# Designing a nanobody against a PhoU domain-containing protein

The target is a PhoU domain-containing protein from Bacillaceae, or possibly one domain of it: MQGEEKLIKALYLCGEDCSSTAIEAFAAANAGEIELAHKKLKEADDSYNCGRAIQLSIIKDTDGKGYREKVLAENYLLLAMNMNNMVREYVRSL

The starting nanobody, numbered sequentially along its chain, is: QVQLVESGGGLVQAGGSLRLSCGASGTNFRVLLNGWYRQASGKQRELVASITRSGSTDYADSVKGRFTISRDNAKNTVYLQMNSLKPEDTAVYYCKADVLRSGPVDDYWGQGTQVTVSS

In silico complex, binder last:
Amino acid sequence: MQGEEKLIKALYLCGEDCSSTAIEAFAAANAGEIELAHKKLKEADDSYNCGRAIQLSIIKDTDGKGYREKVLAENYLLLAMNMNNMVREYVRSL
Amino acid sequence: QVQLVESGGGLVQAGGSLRLSCGASGTNFRVLLNGWYRQASGKQRELVASITRSGSTDYADSVKGRFTISRDNAKNTVYLQMNSLKPEDTAVYYCKADVLRSGPVDDYWGQGTQVTVSS
Repeated sequence: MQGEEKLIKALYLCGEDCSSTAIEAFAAANAGEIELAHKKLKEADDSYNCGRAIQLSIIKDTDGKGYREKVLAENYLLLAMNMNNMVREYVRSL
Repeated sequence: QVQLVESGGGLVQAGGSLRLSCGASGTNFRVLLNGWYRQASGKQRELVASITRSGSTDYADSVKGRFTISRDNAKNTVYLQMNSLKPEDTAVYYCKADVLRSGPVDDYWGQGTQVTVSS
């Protein structure tokens, strides 16, 4: 198993899960299921936090190889977090 | 710990169909990515199909249009519907799950289920 490659894959998966769960929260809020929306927002937060921990592990192990792949995965996680934050503000506005 | 249990393999005539199932069990886990891999005798294990929690899928070229992967998040179960089976689909099929628990994402494998397609 390639350690850095496995971590970068895991980081992408955490980002994908965060953004997908945030979209589910948005849909739940639009359906009037506010408690479910909050549960989904918390699940999305958990995925982000896991991705963040992985991101820190990649930085410690990186010797310059795979830098581009690492940056792309980090940006993907950041975009997912931004989406979750926007959904959170939307839910709060209701 | 997460355990994966495959079922649904067996012997089938060419042109036939099989449906594989893989159930995941354990505590405090969430499956982010499921995959089905296969290994024919004397060959390397290859990805057949994968599906993310959100339903995004990917397929090997050799099975596109014939195989369909799906998952039931409530049951933590992934399925592989295999239609129009060919003798070259004969292999041991393995379920894989990339799992989130507290800490890094880890992968888990099932024990495998034999699929044999006769001419």

All structures and effects on binding described here are a model's predictions, plausible guesses rather than measurements.

1. What does L32R/L100I do, putting an arginine in the nanobody's CDR1 loop and an isoleucine in CDR3? By the model, this mutant is less likely to bind than the starting design, which remains our reference. Neither has a reliable placement on the target, so there are no contacts to explain the difference.

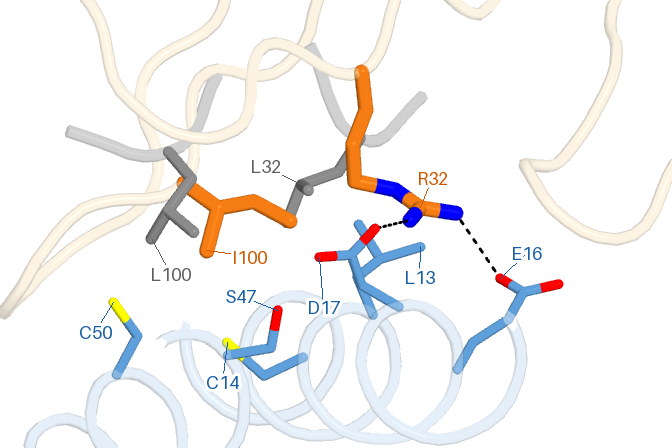
Nanobody mutations L32R/L100I are shown with target L13, C14, D17, S47 and C50, with old side chains in gray, new ones in orange and target residues in blue, as in every close-up. Here and below, any dashes link polar atoms that lie close in one sampled model; the discussion ignores those that don't recur across predictions.

2. What about T52N/R53T in CDR2, together with L100H in CDR3? The predicted chance of binding is about the same, and the reference stays. The mutant gives up a positive charge and trades a leucine for a more polar ring, but its position on the target is just as uncertain as before.

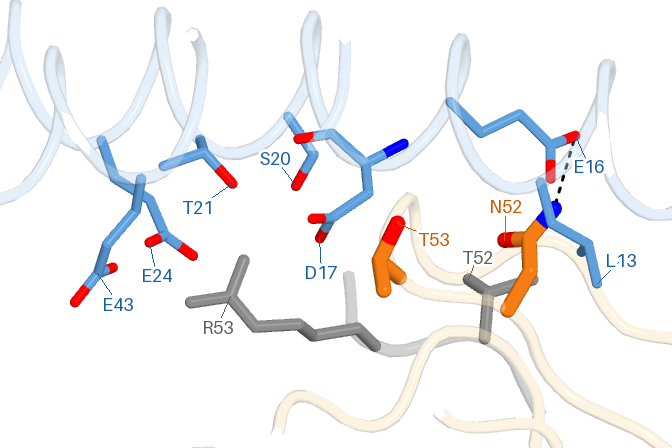
T52N and R53T are shown with target E16, D17, S20, T21 and E24.

3. How does D98W/V105Y fare, with two large aromatic side chains in CDR3? The model rates it less likely to bind, so it is dropped. Aromatic rings can bury a lot of surface when they find a matching site, but here the nanobody still has no dependable docking position.

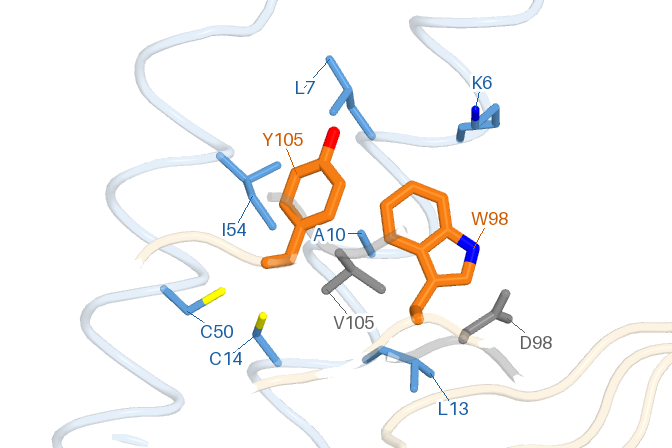
D98W and V105Y are shown with target K6, L7, A10, L13 and C14.

4. Suppose we try L32I in CDR1 with K96R/G103R in CDR3? This mutant is less likely to bind, by the model, and the reference is unchanged. It reshapes a hydrophobic side chain, swaps one basic residue for another and replaces a flexible glycine. With no trustworthy complex before or after, we cannot say which matters.

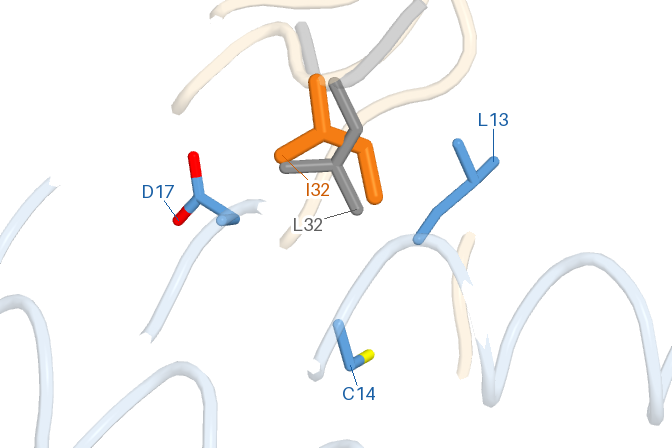
L32I is shown with target L13, C14 and D17.

5. What happens with L33Y in CDR1 and D98E in CDR3? The model finds this mutant more likely to bind, and it becomes the reference. The nanobody now has a well-defined position on the target. Its Y33 rests against target K9 and L13, while its E98 forms a salt bridge with K9 and also touches L13. A tyrosine ring offers a broad face to leucine and to the hydrocarbon stem of lysine, and glutamate reaches one carbon farther than aspartate. Either could help, and since they arrive together, neither can take the credit alone.

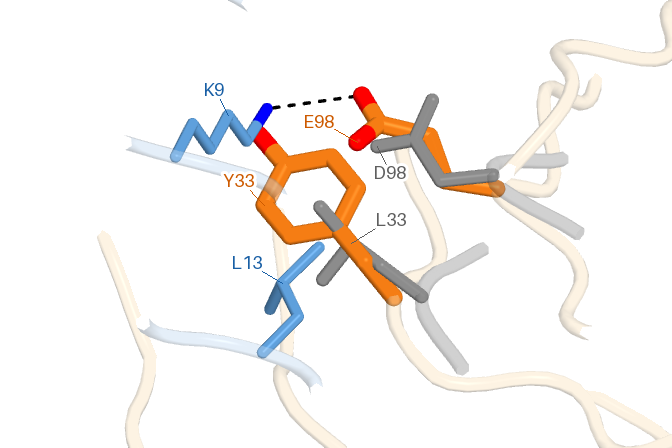
L33Y and D98E are shown with target K9 and L13.

6. What does L32R/L100I do on this new reference? Binding becomes much less likely, by the model, and both mutations are set aside. In the reference, nanobody L32 lies against target L13 and D17, and nanobody L100 against target C50. The mutant cannot be placed reliably. An arginine beside an aspartate looks attractive, and isoleucine is as hydrophobic as leucine, so the old contacts do not readily explain the loss.

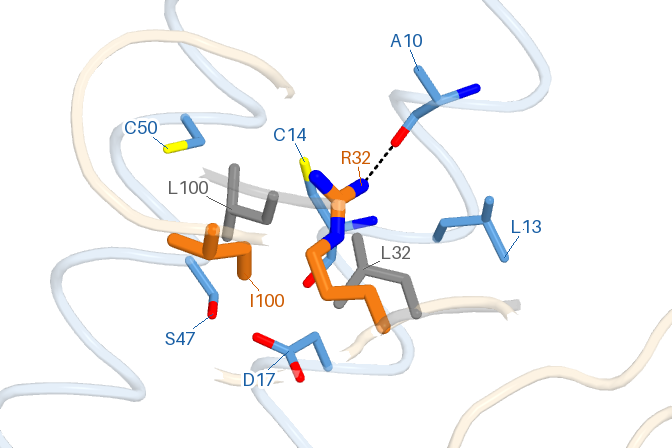
L32R and L100I are shown with target A10, L13, C14, D17, S47 and C50.

7. And if L32R comes instead with V99T/P104R in CDR3? The mutant is predicted to be less likely to bind, and the reference stands. Nanobody L32 again gives up its place against target L13 and D17, and the complex becomes uncertain. Nanobody V99 and P104 have no consistent target contacts to lose, though replacing them could alter the loop's shape. The three effects cannot be separated.

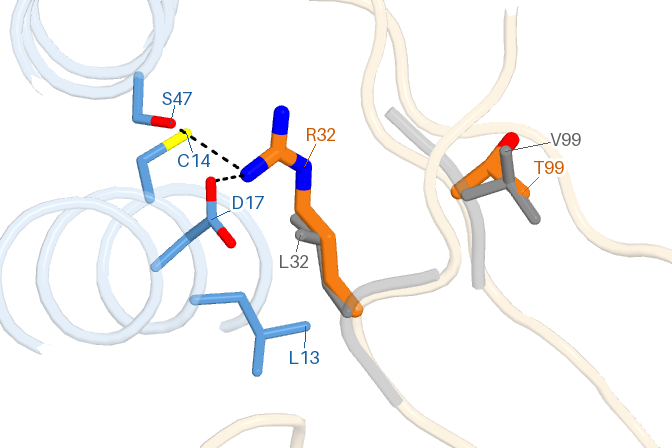
L32R and V99T are shown with target L13, C14, D17 and S47.

8. How does the CDR3 pair L100I/D107P compare? It is less likely to bind, according to the model, and is not kept. In the reference, nanobody L100 touches target C50 and nanobody D107 makes a salt bridge with target K6. Proline has no charge to offer that lysine, and it restricts the backbone. This is a plausible reason for the mutant's ill-defined placement, although the isoleucine may also contribute.

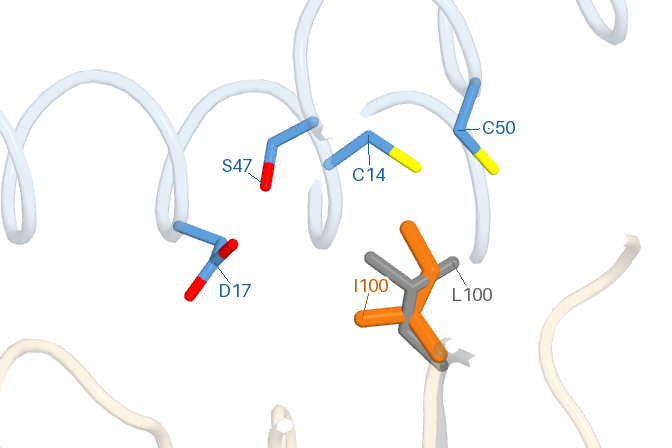
L100I is shown with target C14, D17, S47 and C50.

9. What comes of R30S in CDR1 with R53N/S54H in CDR2? The model makes this mutant far less likely to bind, so we keep the reference. There, nanobody R30 forms a salt bridge with target D17 and hydrogen bonds to S47 and the backbone of E43. Nanobody R53 pairs with target D17 and E24 and hydrogen-bonds to T21, though it sits near the like-charged K40. Nanobody S54 hydrogen-bonds to target E16. The mutant has no settled position, probably because it removes two positive charges from an acidic surface while putting a bulkier ring beside E16.

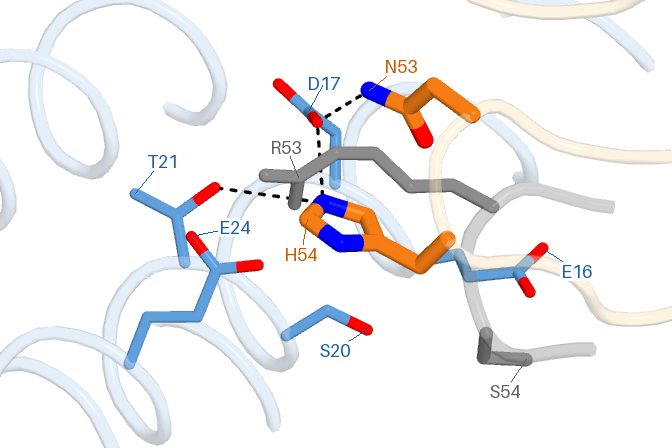
R53N and S54H are shown with target E16, D17, S20, T21 and E24.

10. What if an arginine leaves CDR2 and another enters CDR3, as in R53P/G103R? By the model, binding is less likely, and the reference holds. Proline cannot make nanobody R53's salt bridges to target D17 and E24, or its hydrogen bond to T21. Nanobody G103 only grazes target C50, and an arginine there needs much more room. The mutant docks uncertainly despite its unchanged net charge, which suggests that where a charge sits matters.

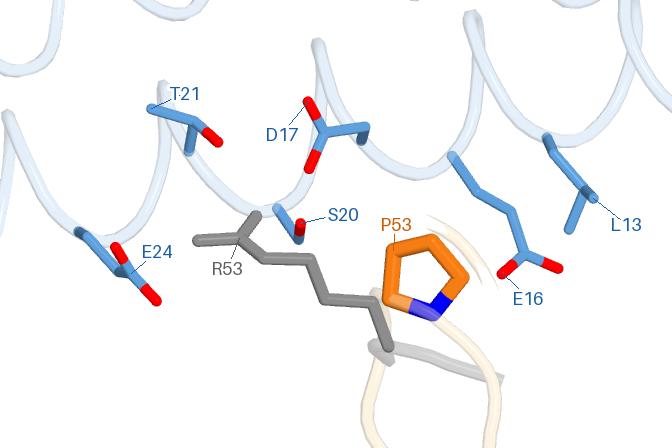
R53P is shown with target E16, D17, S20, T21 and E24.

11. How does the model judge L32Y/T52L/V105L, one mutation in each CDR? It judges the mutant much less likely to bind, and nothing is carried forward. In the reference, nanobody L32 meets target L13 and D17, T52 hydrogen-bonds to target E16, and V105 leans on target A10. All three replacements are larger, and leucine lacks threonine's hydroxyl. Crowding, the missing hydrogen bond or both might explain why no clear complex emerges.

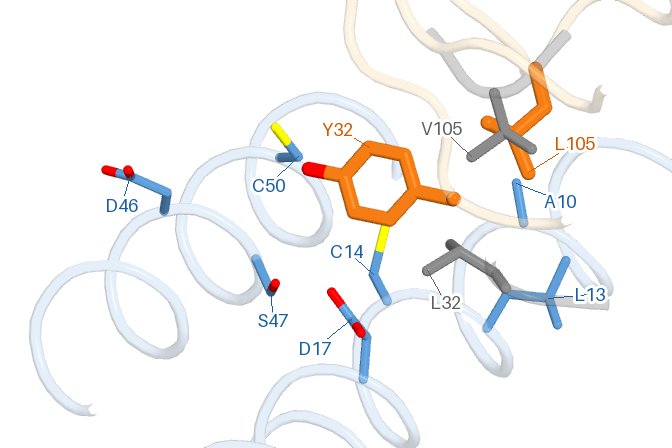
L32Y and V105L are shown with target A10, L13, C14, D17 and C50.

12. What about L32Y/Y33E in CDR1, along with L100I? This mutant is far less likely to bind, by the model, and is discarded. Its placement is unreliable, so the reference contacts of nanobody L32 with target L13 and D17, and of L100 with target C50, have no clear counterpart. Glutamate at nanobody position 33 could in principle pair with target K9, but E98 already does that, and it would cover target L13 less well than a ring. That is one possible cause among three mutations.

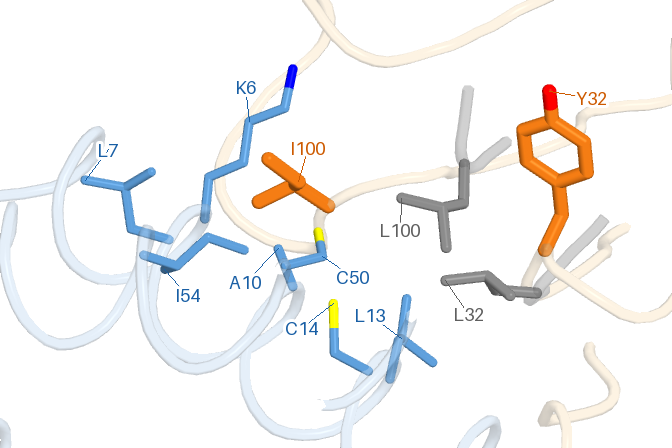
L32Y and L100I are shown, with the mutant laid onto the reference's pose, beside target A10, L13, C14, C50 and I54.

13. Where does L32Y lead when paired with T52P in CDR2? It leads to a mutant the model considers much less likely to bind, with no dependable position, so the reference stays. Proline removes the hydroxyl that nanobody T52 offers to target E16, and may distort the loop. All three mutants carrying Y32 fare much worse, hinting that a ring fits poorly by target L13 and D17, but that mutation is never tested alone.

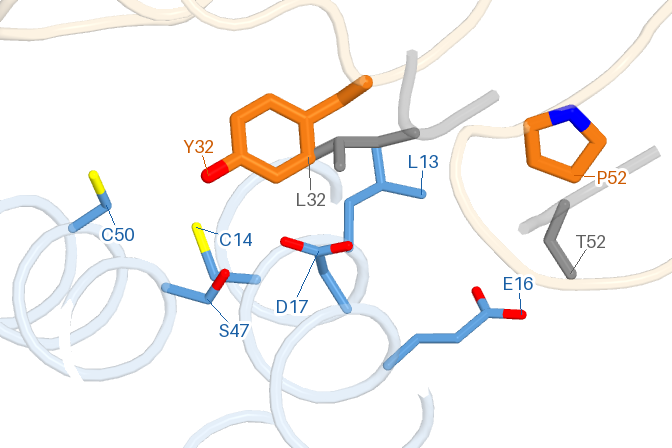
L32Y and T52P are shown with target L13, C14, E16, D17 and S47.

14. What is the effect of L100I/P104R/D107E, all in CDR3? The mutant is more likely to bind, by the model, and takes over as the reference. Nanobody I100 touches target C50 as the leucine did, and E107 preserves the salt bridge to target K6. Nanobody R104 just brushes target C50, where the proline had no steady contact. So little changes that the contacts do not explain the gain. Still, L100I also appears in mutant 8, and the contrast fits the idea that position 107 benefits from an acid, though P104R differs too.

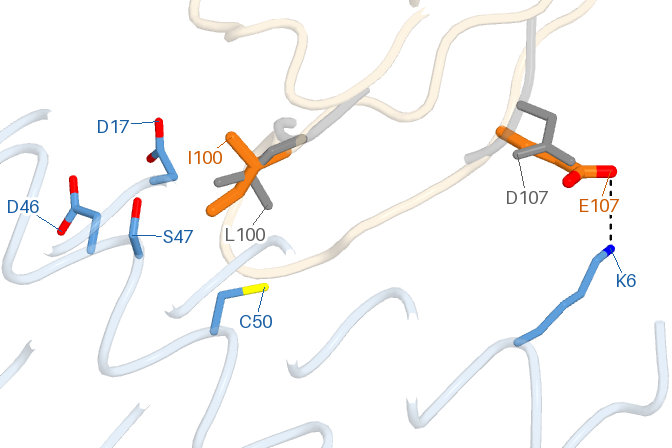
L100I and D107E are shown with target K6, D17, D46, S47 and C50.

15. What does L32R/V99T do from here? The model finds this mutant far more likely to bind, and it becomes the reference. Nanobody R32 keeps the leucine's contacts with target L13 and D17, and adds a salt bridge to D17 and a hydrogen bond to S47. Arginine seems suited to this spot, with a hydrocarbon stem for the leucine and a charged tip for the polar residues. T99, like the valine before it, makes no consistent contact, though it could act through the loop.

The nanobody also shifts on the target. Its R30 gives up the hydrogen bond to target S47, but lies against D17 and gains a hydrogen bond to T21 and a salt bridge with E43. Its R53 loses the salt bridge to target E24 and escapes the nearby positive charge of K40. Notice that mutant 7 carries L32R, V99T and P104R too, lacking only L100I and D107E. The value of these mutations appears to depend on the rest of CDR3.

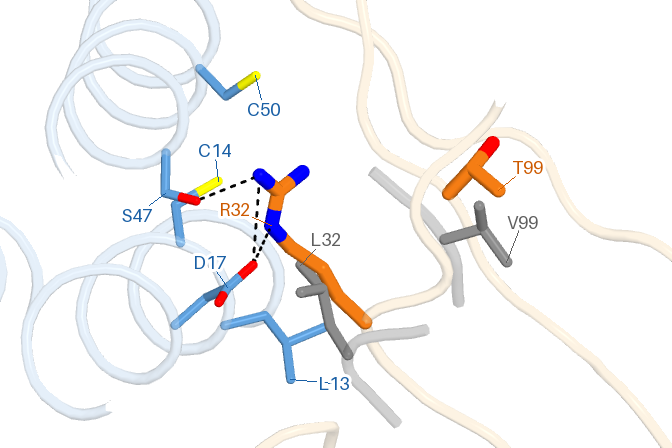
L32R and V99T are shown with target L13, C14, D17, S47 and C50.

16. How does R32A/S54T/E107D fare, touching all three CDRs? Predicted binding is much less likely, the placement becomes uncertain, and the reference is retained. Alanine cannot supply nanobody R32's salt bridge to target D17 or its hydrogen bond to S47, which makes it the obvious suspect. The other mutations are milder: threonine keeps a hydroxyl for target E16, and aspartate at 107 paired with target K6 in an earlier reference. Even so, either may fit less well in this arrangement.

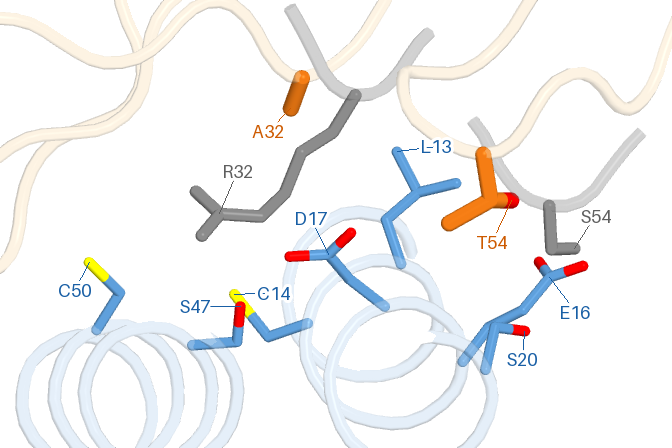
R32A and S54T are shown with target L13, E16, D17, S20 and S47.

17. What follows from Y33I in CDR1 and V105T in CDR3? The mutant is far less likely to bind, by the model, and is left behind. In the reference, nanobody Y33 covers target K9 and L13, while V105 rests on target K6 and makes a backbone hydrogen bond with Q2. Isoleucine lacks the ring's broad face, and threonine puts a hydroxyl where valine has a methyl group. Poorer nonpolar contact at either site could account for the loss of a well-defined complex.

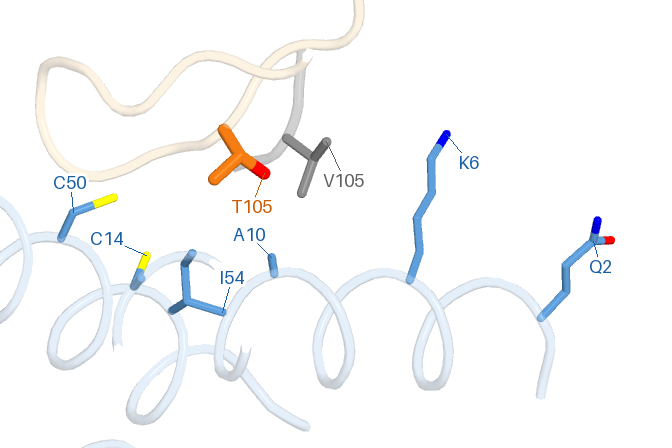
V105T is shown with target Q2, K6, A10, C14, C50 and I54.

18. And what of I100L/G103D in CDR3? By the model, this mutant is much less likely to bind, so the reference stays. There, nanobody I100 nestles among target A10, L13, C14 and I54, and G103 makes a backbone hydrogen bond with target S57. The mutant has no reliable placement. Aspartate may crowd the site or disfavor a backbone shape that glycine allows. Leucine served at position 100 in earlier references, but it may suit the shifted interface less well, so the blame cannot be assigned.

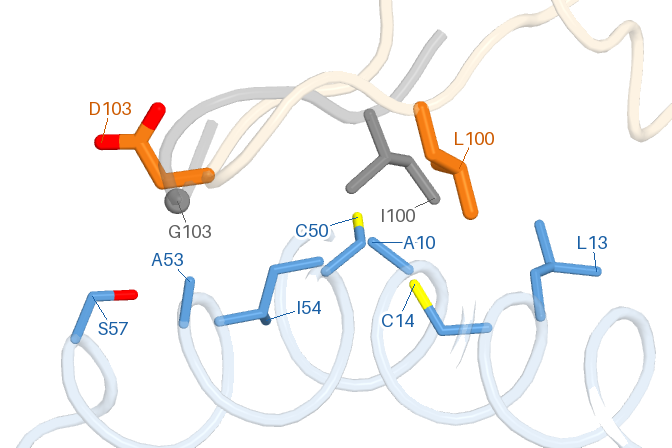
I100L and G103D are shown with target A10, L13, C14, I54 and S57.

The best design overall is mutant 15, which carries L32R/L33Y/D98E/V99T/L100I/P104R/D107E. It has a confidently predicted interface and, by the model, is far more likely to bind than the starting nanobody. Its sequence is: QVQLVESGGGLVQAGGSLRLSCGASGTNFRVRYNGWYRQASGKQRELVASITRSGSTDYADSVKGRFTISRDNAKNTVYLQMNSLKPEDTAVYYCKAETIRSGRVDEYWGQGTQVTVSS

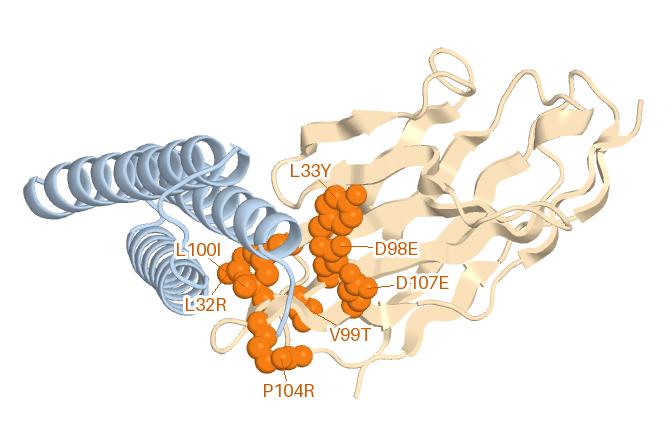
The whole final complex is shown with the target in pale blue, the nanobody in pale orange and the side chains that differ from the start as orange spheres.

So what does this target want from a binder? The predictions favor a nonpolar center with matched charges on either side. At the center, nanobody I100 fills the patch formed by target A10, L13, C14 and I54, and the ring of Y33 lies over target K9 and L13. On the acidic side, they favor arginines at nanobody positions 30, 32 and 53, gathered around target D17, with R30 also reaching E43 and T21, and R32 reaching S47. Small hydroxyl side chains at nanobody positions 52 and 54 serve target E16. On the basic side, they favor glutamates at nanobody positions 98 and 107, facing target K9 and K6. The rest of CDR3 completes the interface, with G103 at target S57, R104 and V105 at Q2, and V105 also against K6.

The predictions disfavor mutants that remove those arginines, replace the tyrosine at 33, put tyrosine at 32, add a side chain at 103, or place proline at 52, 53 or 107. Because every mutant combines several mutations, these are leanings rather than rules for single residues. They also depend on context: R32 and I100 each appear in several unfavorable mutants, yet both belong to the best predicted interface.